Student: The target is a YraN family protein from Acidithiobacillales.

Target sequence: MIRLPWPSTQEKGRASEDLALHFLQSRGHHLVARNFRCRRGELDLITLEAATLVFVEVRYRSHAGFGGAALSVDPRKQAKLIQAARYFLHQHPEHQHRDCRFDIIAFDARRQPQWIQHAFEVSDT

Starting minibinder: MISREERRRIIEELRRRIRSLRDRGKMSDSTAAYLFSLLDRAEELDDESFRRLMRAIYIFLAEAEQ

Folding the sequences together gives this model.
């Protein structure tokens, strides 16, 4: 009972995704899918901005140094995100014709949500 | 089910907390404005969406207090 006011790590992650989705929807995005998982990776949010399919990585600040580390995606993580995105497209022919991009949204109370559009390149753009 | 009166009370409580965090330098003006914009439309949400949004904001504020 006492634990209800103190969110778990999983609840914090879900809350960050909810805030990110609301942020994107206020910017004209429409939700396509969330928490997409496959054997090699997972995608937090998948949205449409007009005709562009956007794969969104959501991060919650957990370090005293705001910004820097939260905005980077190391090459191994990039590869996993790309693999998950390719698998998503294979399973969803209705989206295969779209331009795609990867965005990062990082939450930080001392700054507005940091939204890095086109955070890294995929060779088939 | 959350009554309209309860919704307004929860929203006002969250607005007060956001103002307090901003005034104490624990939240930027930009983040506060964003959260206020969400709260401006929150009363119109269905019950499930309202609960989810309020909980997401509560969690965010709890982290900001630290």
């Amino acid at each position: 009972m006492i634990r209800l006011p103190w969110p778990s790590t999983q609840e914090k992650g879900r809350a960050s995704e909810d805030l990110a989705l609301h942020f994107l929807q206020s910017r004209g995005h429409h939700l396509v899918a969330r928490n997409f998982r496959c054997r090699r990776g997972e995608l937090d949010l998948i949205t449409l901005e007009a005709a562009t399919l956007v794969f969104v990585e959501v991060r919650y600040r957990s370090h005293a140094g705001f910004g820097g580390a939260a905005l980077s995606v190391d090459p191994r993580k990039q590869a996993k995100l790309i693999q998950a995105a390719r698998y998503f497209l294979h399973q969803h022919p209705e989206h295969q014709h779209r331009d795609c991009r990867f965005d990062i949204i990082a939450f930080d109370a001392r700054r507005q949500p940091q939204w890095i559009q086109h955070a890294f390149e995929v060779s088939d753009t | 089910m959350i009554s309209r009166e309860e919704r307004r009370r929860i929203i006002e409580e969250l607005r007060r907390r956001i103002r307090s965090l901003r005034d104490r330098g624990k939240m930027s003006d930009s983040t506060a404005a964003y959260l206020f914009s969400l709260l401006d439309r929150a009363e119109e949400l269905d019950d499930e969406s309202f609960r989810r949004l309020m909980r997401a904001i509560y969690i965010f504020l709890a982290e900001a207090e630290q």

Tutor: Every structure and outcome here is a computational prediction, unconfirmed by experiment.

Student: The first trial is Y34→I, in the binder's second helix. The starting design has no reliable placement, so the tyrosine's contacts are unknown. Is this likely to make the binder stickier?

Tutor: Yes, likely stickier, and it becomes the incumbent, the design to beat. I34 rests against target F23, F107 and P113. This nonpolar patch probably suits an aliphatic side chain better than a bulky phenol.

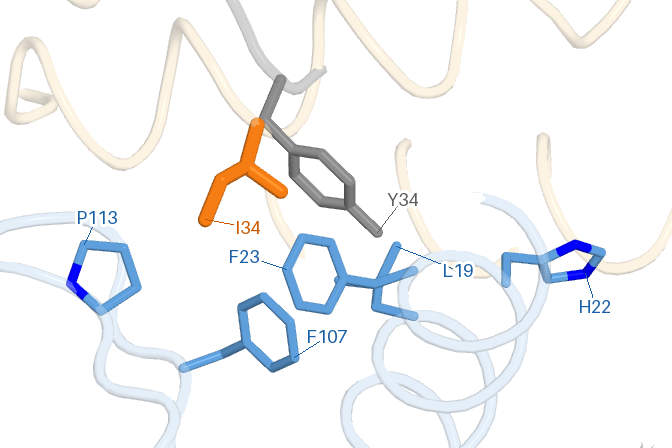
Binder Y34→I near target F23, F107 and P113, with the old side chain gray, the new one orange and target residues blue. These views use one predicted model apiece and draw its polar contacts as dashes; the text follows the consensus of the predictions, so the two can differ.

Student: Binder E63, in the third helix, touches target K12 and Y60. In what direction, if any, would E63→D move binding?

Tutor: Predicted binding stays about level, so E63 remains. Aspartate keeps those neighbors, forming a salt bridge with K12 and a hydrogen bond with Y60. The contacts don't explain why that brings no gain.

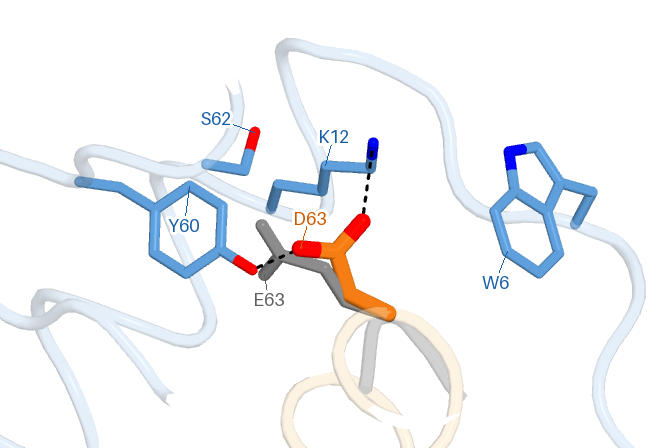
Binder E63→D near target K12 and Y60.

Student: Back to binder I34, against target F23, F107 and P113. Is I34→L an upgrade?

Tutor: Yes, a predicted upgrade, and we keep it. Leucine touches the same residues, while binder S28 gains contact with target R110. Branching farther from the backbone may fit the patch better, and leucine generally favors helices.

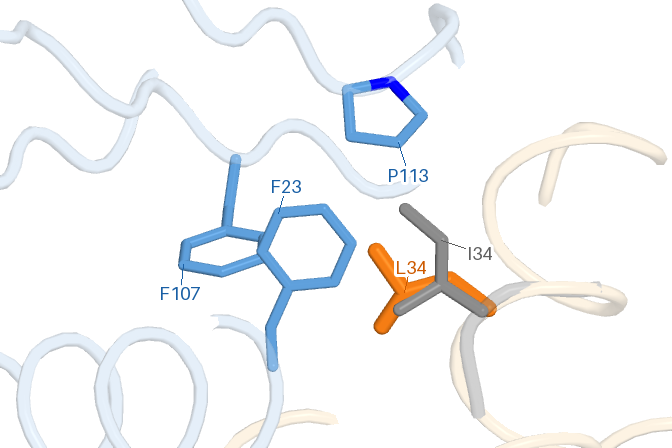
Binder I34→L near target F23, F107 and P113.

Student: Binder A62, in the third helix, only grazes target W6. Is the A62→V variant a stronger binder than the incumbent?

Tutor: No, it is modelled as roughly equivalent, so alanine stays. Valine reaches target W6 and P7, and binder L45 meets target H22. Added contact with that target loop apparently counts for little.

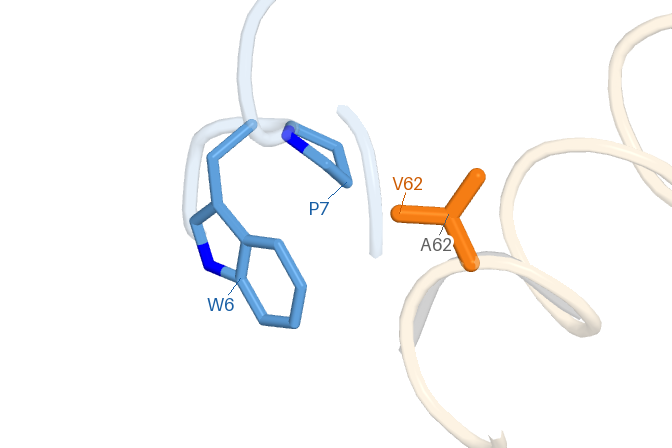
Binder A62→V near target W6 and P7.

Student: Binder M27, in a loop, brushes target A109. Say we engineer M27→L. Gain, loss, or no real change?

Tutor: A predicted gain, giving a new incumbent. Leucine settles against A109, and binder A64 gains a backbone hydrogen bond to target R110. A less flexible hydrophobic side chain may seat the loop more firmly.

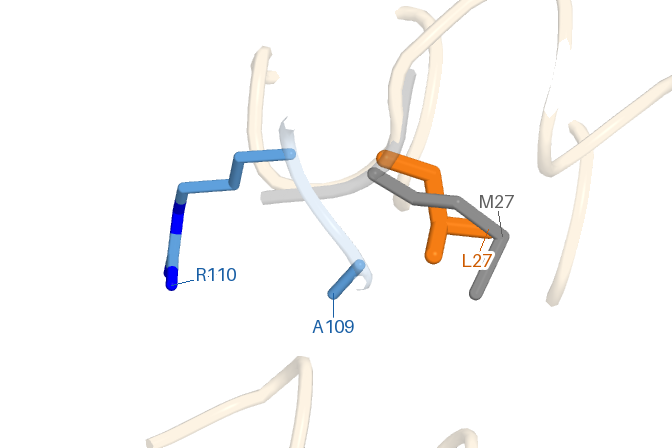
Binder M27→L near target A109 and R110.

Student: Binder F60, in the third helix, contacts target L19, Y60, F107 and A109. Is F60→L something I'd regret ordering?

Tutor: Probably, since predicted binding gets much worse. F60 stays. Leucine retains target L19 and A109 but loses the aromatics Y60 and F107, suggesting it cannot fill the space the ring occupies.

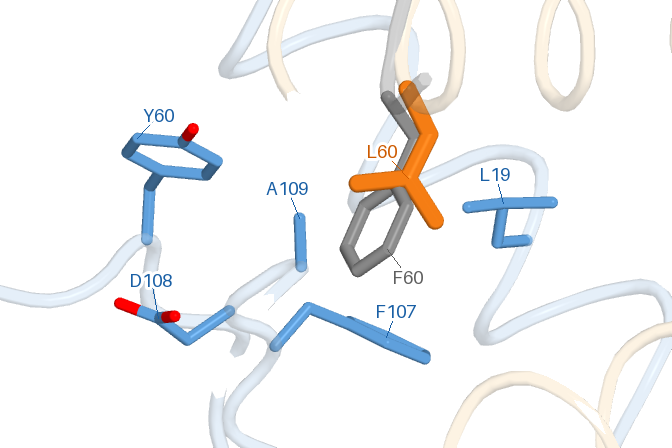
Binder F60→L near target L19, Y60, F107 and A109.

Student: Is F60→Y, among those same neighbors, likely to make the binder stickier?

Tutor: No, likely far less sticky, so it is dropped. Tyrosine keeps target L19, F107 and A109 but loses target Y60. Binder S28 also loses its hydrogen bonds to the backbone of target A109 and R111, and its contact with R110. The hydroxyl may be hard to accommodate, shifting the binder. A ring alone seems insufficient.

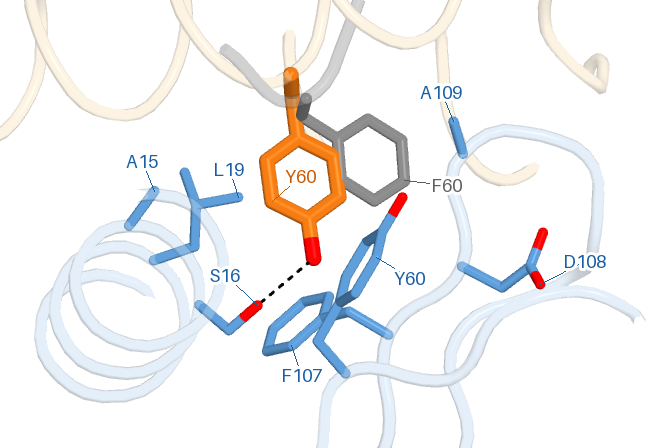
Binder F60→Y near target L19, Y60, F107 and A109.

Student: In the present incumbent, binder E63 touches target Y60 and already forms a salt bridge with K12. Which way, if any, would E63→D move binding now?

Tutor: Upward in the prediction, and D63 is carried forward. It keeps the salt bridge and adds a hydrogen bond to target Y60. Binder L35 also meets target L19, and binder I59 meets target E11. Aspartate makes the same contacts as in its earlier trial, so perhaps the shorter acid pays off only with binder L27 and L34 in place.

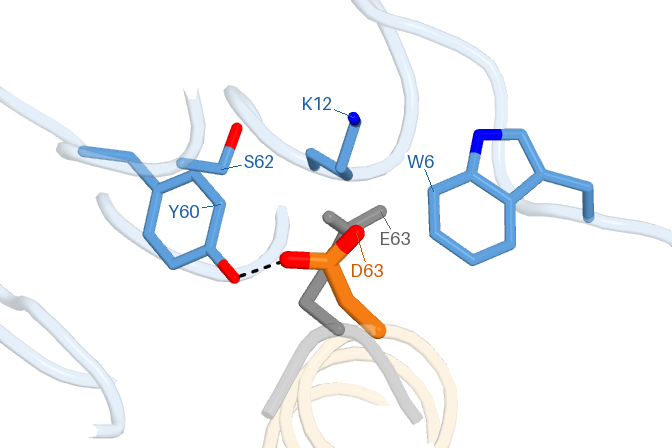
Binder E63→D near target W6, K12 and Y60.

Student: Binder L34 lies against target F23, F107 and P113. Is L34→I an upgrade in this background?

Tutor: No, a large predicted downgrade, so leucine remains. Isoleucine holds only P113, and binder T31 loses contact with target A109. The isomers again rank in the same order, which points to shape mattering beyond hydrophobicity.

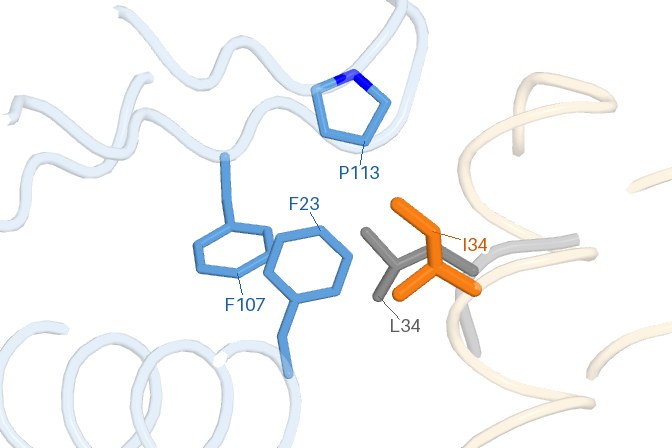
Binder L34→I near target F23, F107 and P113.

Student: Binder I59, in the third helix, touches target P7, E11, K12 and A15. Is the I59→V variant stronger than the incumbent?

Tutor: No, about equivalent by prediction, and I59 stays. Valine gives up target E11, picks up L4 and keeps the rest. This spot seems to tolerate a slightly smaller hydrophobic group.

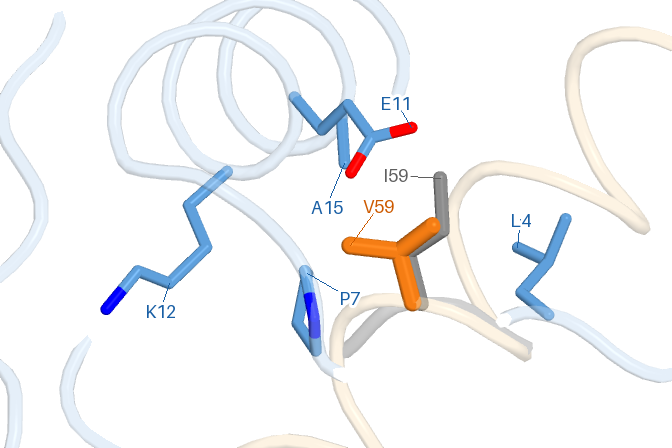
Binder I59→V near target L4, P7, E11, K12 and A15.

Student: Binder loop residue K26 sits close to target R110, both positively charged. With K26→D, is it gain, loss, or no real change?

Tutor: A predicted loss, so lysine stays. Aspartate does form a salt bridge with R110, but binder L35 loses target L19. An exposed ion pair may be worth too little to offset disturbed packing, though the contacts leave the cause uncertain.

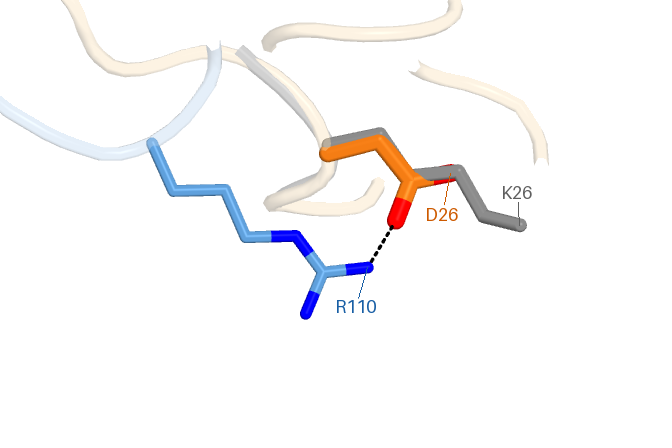
Binder K26→D near target R110.

Student: Binder T31, in the second helix, touches target A109 and hydrogen-bonds to the backbone of D108 and R111. Would I regret ordering T31→V?

Tutor: Probably, as expected binding falls sharply, and T31 is retained. Valine touches target A109 and P113, but the hydrogen bonds vanish, and binder L35 loses target L19. The two side chains are similar in size, so the hydroxyl is probably what matters.

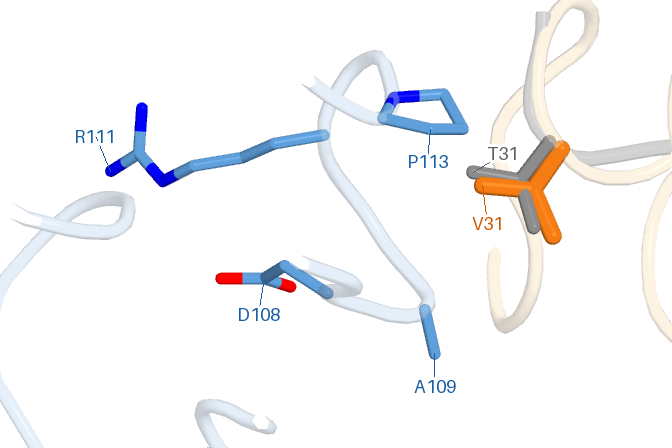
Binder T31→V near target D108, A109, R111 and P113.

Student: Binder Y58, in the third helix, has no consistent contact with the target. Is Y58→F likely to make the binder stickier?

Tutor: No, likely unchanged, and tyrosine stays. Phenylalanine finds no lasting partner either, though binder I59 loses target E11. With no partner across the interface, this hydroxyl appears dispensable.

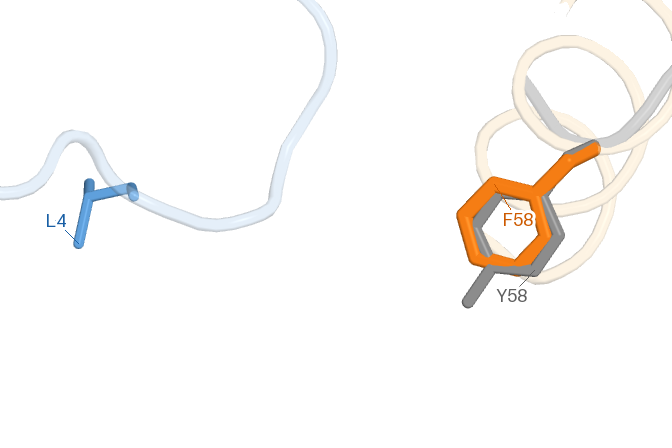
Binder Y58→F near target L4.

Student: Binder L27 rests on target A109. In what direction, if any, would L27→W move binding?

Tutor: Steeply downward in the prediction, so we keep leucine. Tryptophan makes no stable target contact. Binder S28 loses its backbone hydrogen bond with target A109 and its contact with R110, and binder K26 moves away from R110. Binder T31, R55 and Y58 gain contacts with target P113, L4 and I2, respectively, without compensating. The large ring probably displaces the binder's loop.

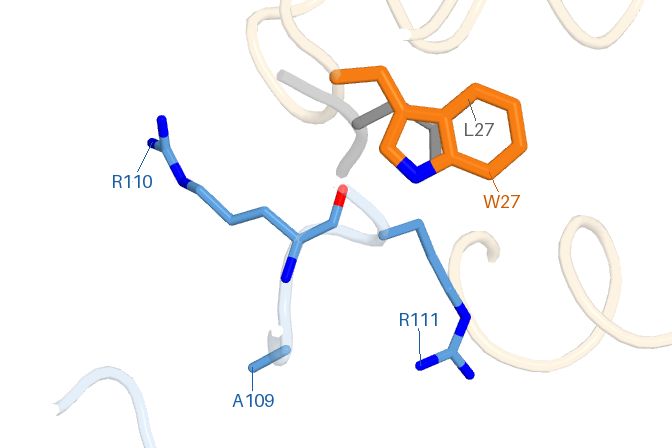
Binder L27→W near target A109, R110 and R111.

Student: Binder L38, in the second helix, leans on target H22 and F23. Is L38→T an upgrade?

Tutor: No, a predicted downgrade, and it is discarded. Threonine keeps H22 but loses F23. Binder A56 also loses target L19, although binder F60 picks up target F107. A short polar side chain probably covers this surface poorly.

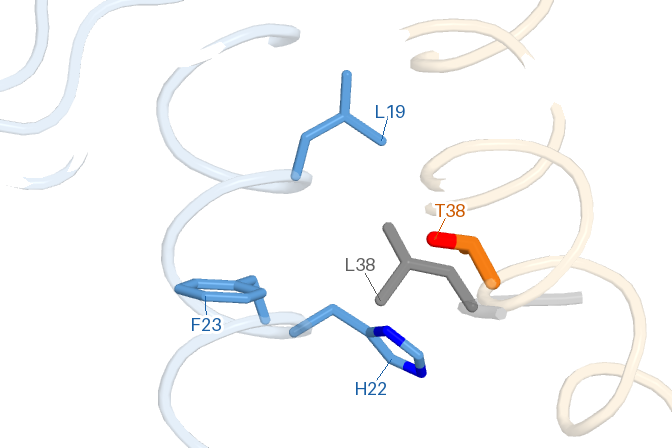
Binder L38→T near target L19, H22 and F23.

Student: From that same leucine against target H22 and F23, is the L38→Y variant stronger than the incumbent?

Tutor: No, it is predicted to be weaker, so L38 stays. Tyrosine keeps both neighbors, touches target L19 and hydrogen-bonds to its backbone, but binder T31 loses target A109. The extra bulk may nudge the helix. With threonine also worse, the site seems to prefer a medium, nonpolar side chain.

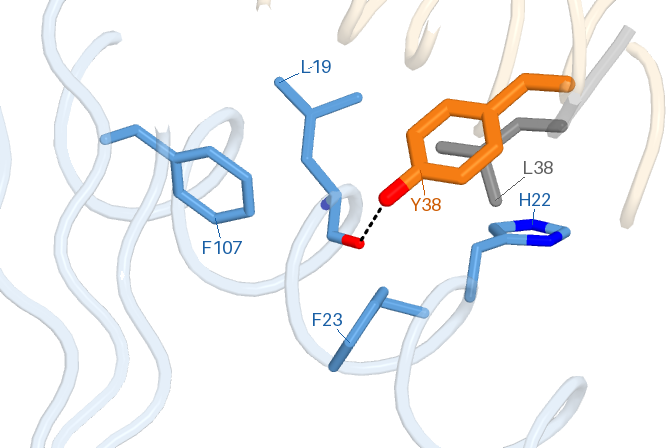
Binder L38→Y near target L19, H22, F23 and F107.

Student: Which design is best overall?

Tutor: The one carrying M27→L, Y34→L and E63→D. It is predicted to bind far better than the start, with a confidently modelled interface.

Final sequence: MISREERRRIIEELRRRIRSLRDRGKLSDSTAALLFSLLDRAEELDDESFRRLMRAIYIFLADAEQ

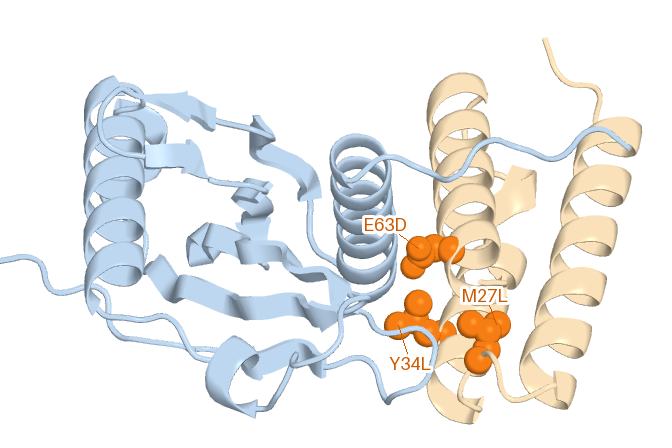
The final complex, with the target pale blue, the binder pale orange and side chains that differ from the start as orange spheres.

Student: So what does this target want from a binder?

Tutor: The predictions favor closely fitted nonpolar side chains: binder L34 against target F23, F107 and P113, binder L38 against target H22 and F23, and binder F60 against target L19, Y60 and A109.

They also favor a grip on the target's D108–R111 loop, with a compact leucine at binder 27, hydrogen bonds from binder S28, and the hydroxyl of binder T31. Aspartate at binder 63, pairing with target K12 and Y60, is preferred once the other substitutions are present. Binder positions 58, 59 and 62 tolerate the conservative changes tried.

The predictions argue against tryptophan at binder 27, valine at 31, isoleucine in place of leucine at 34, threonine or tyrosine at 38, and leucine or tyrosine at 60. They also disfavor aspartate at binder 26, despite its salt bridge. Here a new contact seems worth having only if the existing packing and hydrogen bonds survive.